Interviewer: The target is a glycosyltransferase subfamily 4-like N-terminal domain-containing protein from Bacteroidota.

Target sequence: MNILITNIIIDNNSGTEMYVIELAIELKKRGHSVEVFTLNIGKSADLLRSHDINIVNRLKSLKKKPDIIHAHHNIVTALAANYFRNTPIVFFCT

Starting nanobody sequence: EVQLQASGGGFVQPGGSLRLSCAASGAISSTASVGWFRQAPGKEREFVSAIDRPGRETHYYADSVKGRFTISRDNSKNTVYLQMNSLRAEDTATYYCAWADYRGGGRFYGYWGQGTQVTVSS

Backbone model:
Amino acid sequence: MNILITNIIIDNNSGTEMYVIELAIELKKRGHSVEVFTLNIGKSADLLRSHDINIVNRLKSLKKKPDIIHAHHNIVTALAANYFRNTPIVFFCT
Amino acid sequence: EVQLQASGGGFVQPGGSLRLSCAASGAISSTASVGWFRQAPGKEREFVSAIDRPGRETHYYADSVKGRFTISRDNSKNTVYLQMNSLRAEDTATYYCAWADYRGGGRFYGYWGQGTQVTVSS
């Protein structure tokens, strides 16, 4: 399954950022194709890349069309939802 | 339908300050988030700052503006502000505010305002 995870910032090791990073790694271990979209790519992104998980700050840079969006934060998710109009979204209020 | 009006741009020297406003007309959900984005000539639109929905005090900044820009909200005026201090030439861009809300059932509502020009030059 092609999964897109959205989070507003991936910069340092805040609680939500670490949750997103750990979730992405676990989903990849379970055999999914995982990519992350964020509005600010920072140092914490190195952990995603070390697990071969693509992280982008532009939706046109995604390698695959997602089957589902696992979403955090309104603004970043609205951008993804408008770009992938037919992709289902599961939104998590954290 | 909600309309967004971004304003407060202008010409300023390096080191100067400007305050941008994003005012919404029409009904605004108490769960909406607001973001500021900018686009310089020849570049793609980039994130600047965002404020989470009312009742959450989380503010977000791009690294390039952190410490110089401050986002705030005045709920009584239905307006979000971006205070820009210590401006640099690389801050020159058209600044846009955007508005987003989750309404359930997998539906997001997003609105963009017209931009306001900020020019930082000697």

Designer: All structures and effects on binding here are computed, and none has been tested experimentally.

Interviewer: Numbering each chain sequentially, what does the binder edit Gly35 to Pro do?

Designer: Gly35, in CDR1, grazes target Ile75. With Pro, predicted affinity is much lower, and no reliable bound arrangement emerges. Proline restricts the backbone and lacks an amide hydrogen, so it may distort this stretch.

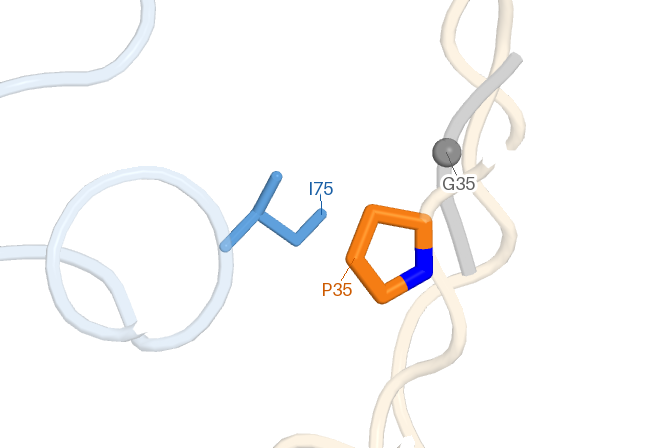
Gly35 to Pro beside target Ile75, with the old side chain gray, the new one orange and target residues blue. Here and below, any dashes link polar atoms that lie close in one sampled model; the description keeps to bonds found in a majority of the models.

Interviewer: What about Ser33 to His, Asp101 to Asn and Gly106 to Arg?

Designer: Ser33 in CDR1 hydrogen-bonds to target Asn74 and rests against it and Ile75. In CDR3, Asp101 skims target Asn74, and Gly106 target Ile89. This variant is a far poorer predicted binder, with no dependable placement. Histidine may crowd the site, but any of the edits could be responsible.

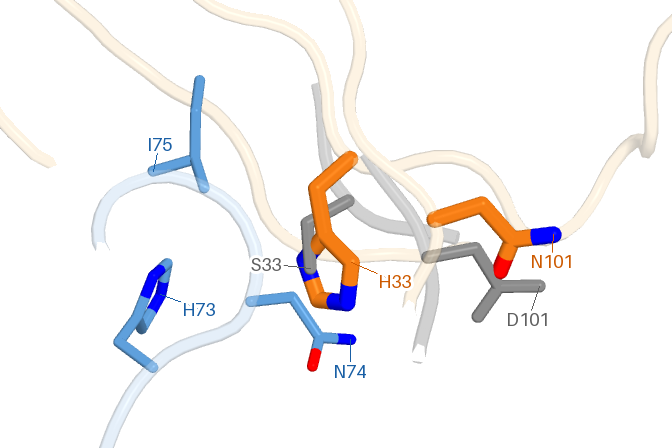
Ser33 to His and Asp101 to Asn near target His73, Asn74 and Ile75.

Interviewer: And Ser33 to Trp with Tyr102 to Arg?

Designer: Ser33 meets target Asn74 and Ile75, while Tyr102 in CDR3 lies against target Phe91. Predicted affinity is much lower, and the complex is uncertain. Added bulk at 33 or a lost aromatic pairing could explain it.

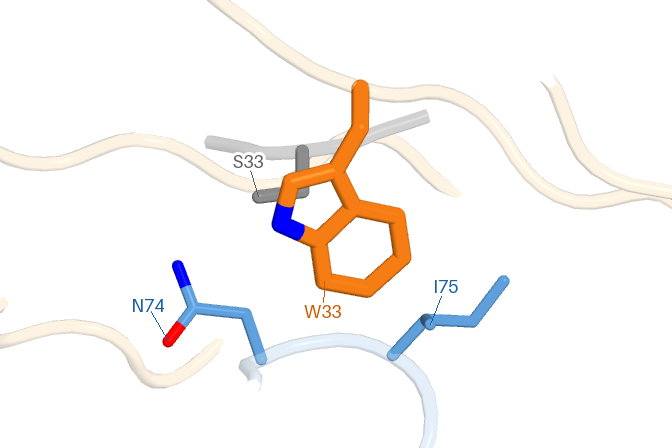
Ser33 to Trp beside target Asn74 and Ile75.

Interviewer: What happens with Tyr102 to Gln alone?

Designer: Replacing the ring that meets target Phe91 gives a poorer predicted binder. Its contacts cannot be assigned confidently, but a flexible polar amide probably suits that hydrophobic neighbor less well.

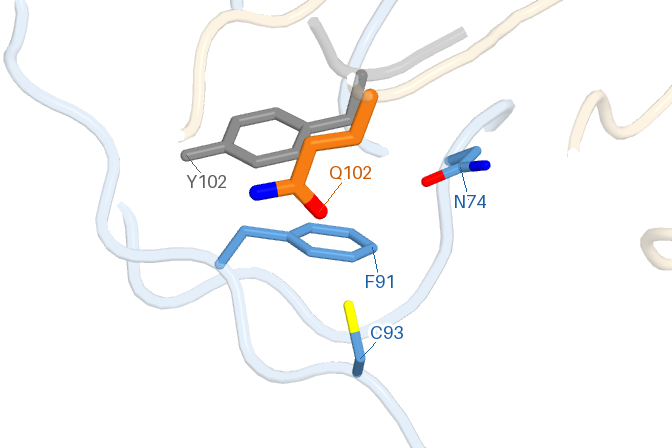
Tyr102 to Gln near target Asn74, Phe91 and Cys93.

Interviewer: How does Gly106 to Asn fare?

Designer: Gly106 only brushes target Ile89. Predicted affinity is lower. Asn keeps that faint contact, and binder Glu44 gains packing against target Lys60. However, binder Ser33 loses its hydrogen bond to target Asn74 and its packing with Ile75, and binder Phe37 loses target Leu39. The binder may be sitting differently.

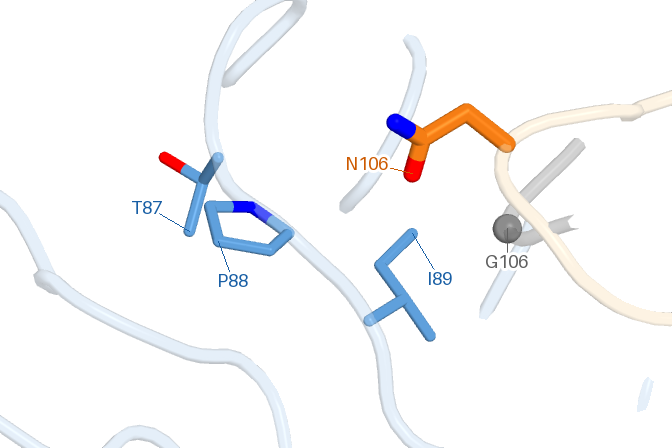
Gly106 to Asn near target Thr87, Pro88 and Ile89.

Interviewer: And Gly106 to Glu?

Designer: The same glycine by target Ile89 is replaced, and the result is a poorer predicted binder. Glu finds no lasting partner, while Phe108 in the binder's CDR3 loses its packing against target Ile89, suggesting a shifted loop.

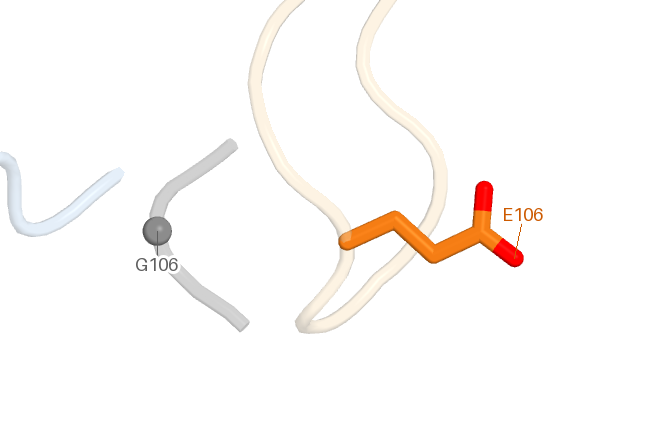
Gly106 to Glu, with the old binder overlaid on the new pose and no target residue close enough to draw.

Interviewer: What about Gly106 to Tyr?

Designer: This puts a ring where glycine skims target Ile89. Predicted affinity is again lower. Tyr makes no consistent contact, binder Asp63 loses its hydrogen bond to target Asn40, and binder Lys66 its salt bridge to target Asp11. Since amide, acid and ring all fall short, the loop probably relies on glycine's flexibility.

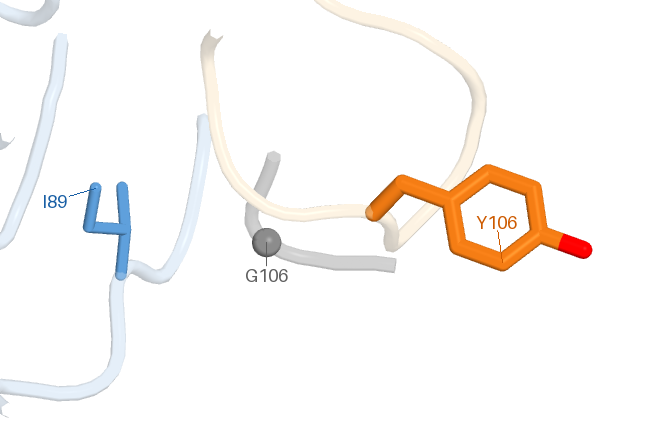
Gly106 to Tyr near target Ile89.

Interviewer: What comes of Tyr102 to Asp with Phe108 to Tyr?

Designer: Both original rings meet target Phe91, and Phe108 also covers target Asn74, Thr77, Ala78 and Ile89. The variant is a much poorer predicted binder and cannot be placed reliably. Both edits add polarity over a largely nonpolar patch, which may be costly to bury.

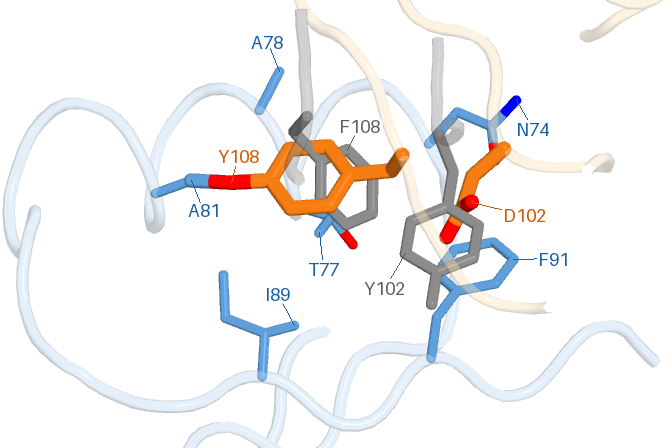
Tyr102 to Asp and Phe108 to Tyr near target Thr77, Ala78, Ile89 and Phe91.

Interviewer: And Gly35 to Ser, Arg53 to Gly and Tyr109 to Ala?

Designer: Gly35 grazes target Ile75, Arg53 in CDR2 grazes target Cys93, and Tyr109 in CDR3 has no regular partner. Predicted affinity is higher, so these edits carry forward in the best design so far. Ser35 still only skims target Ile75, and Gly53 and Ala109 make no lasting contact. Binder Tyr102 gains a backbone hydrogen bond to target Asn74, although binder Ser33 loses its bond there and its packing with target Ile75, and binder Phe108 loses target Ile89. The loops may settle differently, but no single edit can be credited.

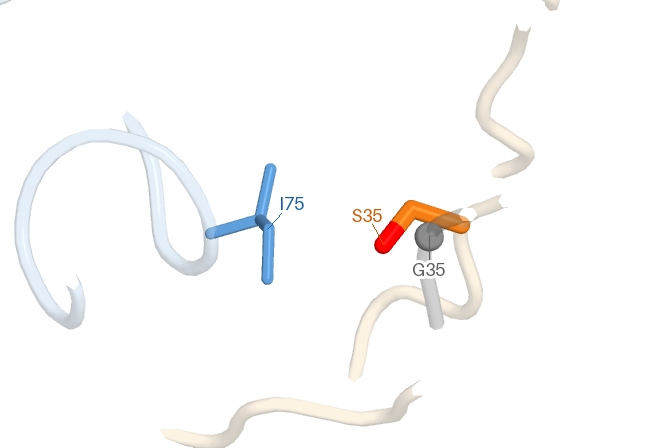
Gly35 to Ser beside target Ile75.

Interviewer: What about Ala50 to Tyr with Phe108 to Met?

Designer: Ala50 in CDR2 lightly touches target Ile8, and Phe108 now covers target Asn74, Thr77, Ala78, Ala81 and Phe91. Predicted affinity is far lower than for the best design so far, with no trustworthy pose. Tyrosine may not fit at 50, though that edit is not isolated.

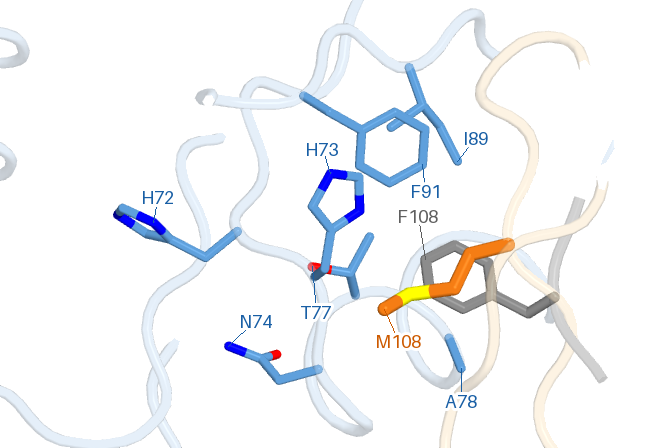
Phe108 to Met near target Asn74, Thr77, Ala78 and Phe91.

Interviewer: And Ser33 to Asp with Ser35 to Asp?

Designer: Both serines skim target Ile75, and Ser33 also skims target His73 and Asn74. This makes a much poorer predicted binder, whose placement is unclear. Burying neighboring negative charges beside an isoleucine is probably unfavorable.

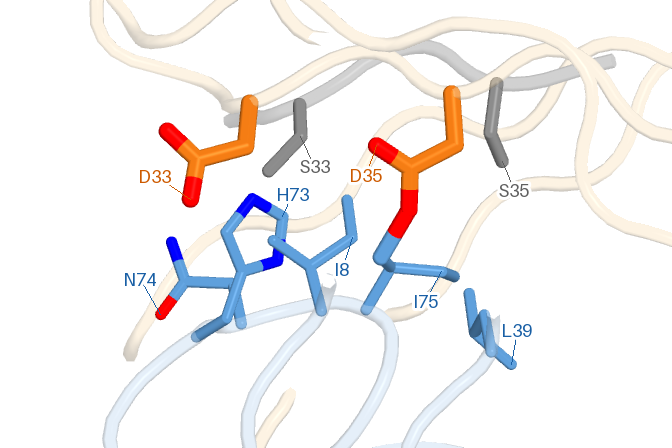
Ser33 to Asp and Ser35 to Asp near target His73, Asn74 and Ile75.

Interviewer: How do Ala100 to Ile and Phe108 to Trp fare?

Designer: Ala100 in CDR3 nestles against target Asn74 and Ile75, while Phe108 covers the patch around target Ala78. Predicted affinity is much lower, without a convincing complex. Both side chains grow, so either may overfill the space.

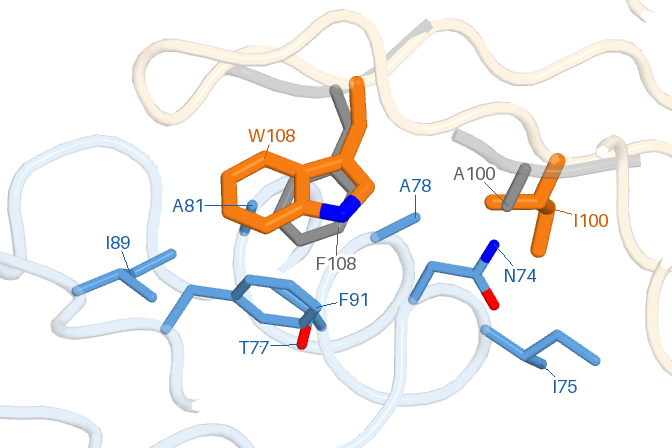
Ala100 to Ile and Phe108 to Trp near target Asn74, Ile75, Ala78 and Phe91.

Interviewer: What of Thr31 to Tyr, Asp101 to Gln and Tyr102 to Val?

Designer: Thr31 in CDR1 and Tyr102 make backbone hydrogen bonds to target Asn74, which binder Asp101 brushes. Tyr102 also meets target Phe91. The variant is a far poorer predicted binder with no reliable pose. Disturbing the loops around target Asn74 is a plausible cause.

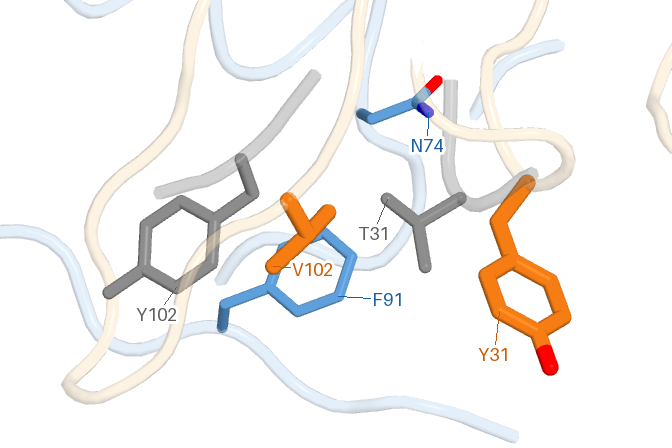
Thr31 to Tyr and Tyr102 to Val near target Asn74 and Phe91.

Interviewer: And Ser33 to Gly, Tyr102 to Ile and Gly106 to Asp?

Designer: Ser33 skims target residues 73 to 75, Tyr102 engages target Asn74 and Phe91, and Gly106 grazes target Ile89. Predicted affinity is much lower, and the new contacts are uncertain. That fits the single edits at 102 and 106, though Gly33 may contribute.

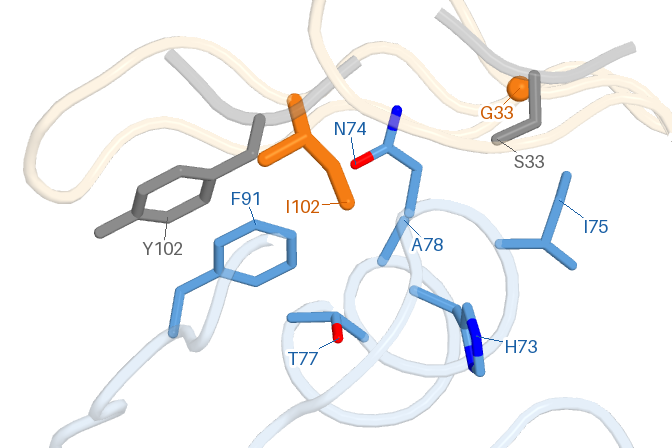
Ser33 to Gly and Tyr102 to Ile near target His73, Asn74, Ile75 and Phe91.

Interviewer: What about Phe108 to Met with Gly110 to Ser?

Designer: Phe108 lies across target Asn74, Thr77, Ala78, Ala81 and Phe91, and Gly110 in CDR3 has no consistent contact. The pair gives a better predicted binder and becomes the best design so far. Met keeps all those partners, Ser110 brushes target Ala78, and binder Trp112 gains packing against target Leu79. Flexible, nonpolar methionine may mold to the helix, though Ser110 could matter too. This also points to Tyr50 as the likelier problem in the earlier pairing.

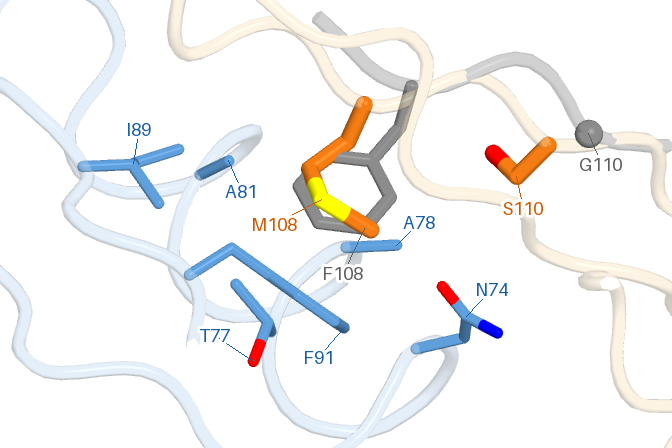
Phe108 to Met and Gly110 to Ser near target Asn74, Thr77, Ala78, Ala81 and Phe91.

Interviewer: And Val34 to Pro?

Designer: Val34 in CDR1 has no lasting target contact. Predicted affinity is higher, and Pro34 joins the best design so far. It has no steady partner either, but binder Ser33 regains its hydrogen bond and packing with target Asn74, and binder Asp52 trades a hydrogen bond to target His73 for packing. Binder Thr31 loses its backbone bond to target Asn74, and binder Trp112 its packing with target Leu79. Proline may act indirectly, holding Ser33 in a useful position.

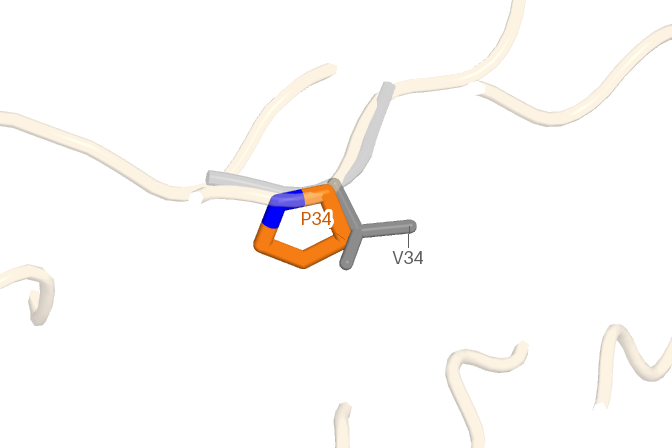
Val34 to Pro, with no target residue close enough to draw.

Interviewer: How about Tyr102 to Trp, Gly106 to Tyr and Met108 to Phe?

Designer: Tyr102 engages target Asn74 and Phe91, Gly106 skims target Ile89, and Met108 spans the patch around target Ala78. Predicted affinity is lower. Trp102 keeps tyrosine's contacts, but Tyr106 finds no stable partner, Phe108 packs only against target Ala78, and binder Trp112 loses target Ile75. Losing the glycine or restoring the rigid ring may spoil the loop's fit.

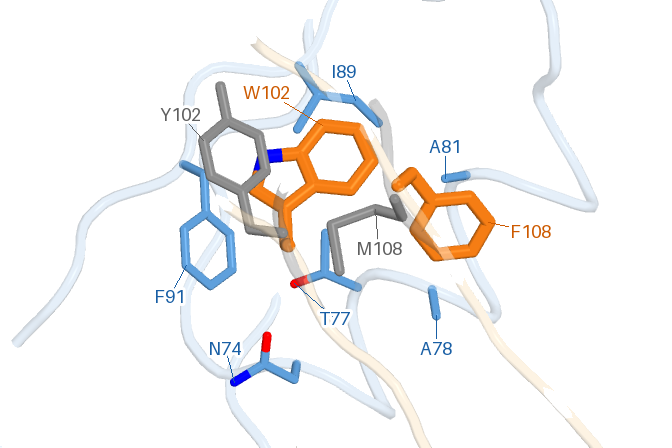
Tyr102 to Trp and Met108 to Phe near target Asn74, Ala78 and Phe91.

Interviewer: And Gly53 to Tyr, Tyr102 to Ala and Ser110 to Thr?

Designer: Gly53 grazes target His73 and Thr94, Tyr102 engages target Asn74 and Phe91, and Ser110 brushes target Ala78. This is a much poorer predicted binder. Tyr53 has no steady contact, Ala102 keeps the backbone bond and packs against target Asn74 and Phe91, and Thr110 skims target Ile75, Ala78 and Asn82. Binder Pro54, Met108 and Trp112 lose packing with target Thr94, Asn74 and Ile75, respectively. These scattered losses may explain the drop, but they single out no edit.

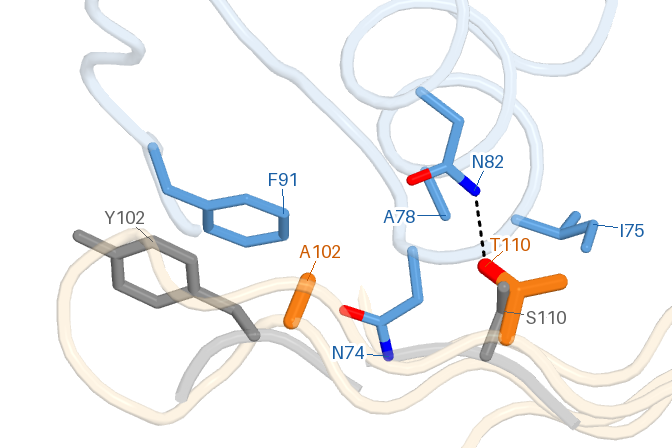
Tyr102 to Ala and Ser110 to Thr near target Asn74, Ile75, Ala78, Asn82 and Phe91.

Interviewer: Which design is best overall?

Designer: It combines Val34 to Pro, Gly35 to Ser, Arg53 to Gly, Phe108 to Met, Tyr109 to Ala and Gly110 to Ser. Its predicted affinity is far higher than the starting design's, and its interface is modeled with confidence.

Final sequence: EVQLQASGGGFVQPGGSLRLSCAASGAISSTASPSWFRQAPGKEREFVSAIDGPGRETHYYADSVKGRFTISRDNSKNTVYLQMNSLRAEDTATYYCAWADYRGGGRMASYWGQGTQVTVSS

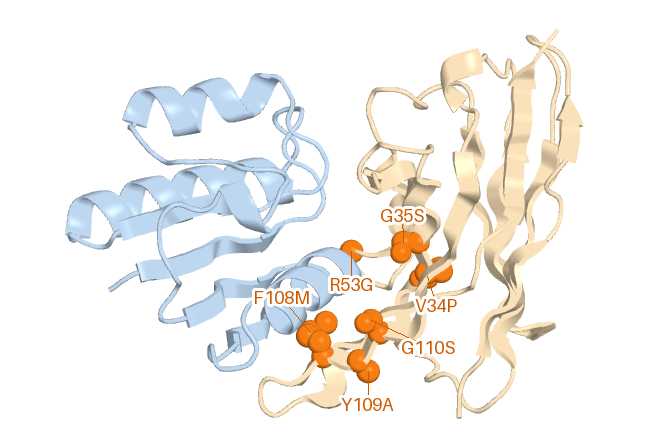
The final complex, with the target pale blue, the binder pale orange and side chains that differ from the start as orange spheres.

Interviewer: What does this target want from a binder?

Designer: The predictions favor framework aromatics over its hydrophobic surface: Phe37 against target Leu39, Ile75 and Leu79, Phe47 against target Ile8 and Leu39, Tyr60 against target Ile8, Ile9 and His73, and Trp112 against target Ile75. Target Asn74 takes hydrogen bonds from binder Ser33, Asp52 and the Tyr102 backbone. Binder Glu44 forms salt bridges with target Arg58 and Lys60, and binder Asp63 hydrogen-bonds to target Asn40.

In the binder's loops, they favor Pro34, a small Ala100, Tyr102 beside target Phe91, and flexible, nonpolar Met108 accompanied by Ser110. They argue against proline at 35, glutamine at 102 and replacing Gly106. Less certainly, because those edits come in combinations, they also disfavor bulk at 33, 50 and 100 and acids at 33 and 35.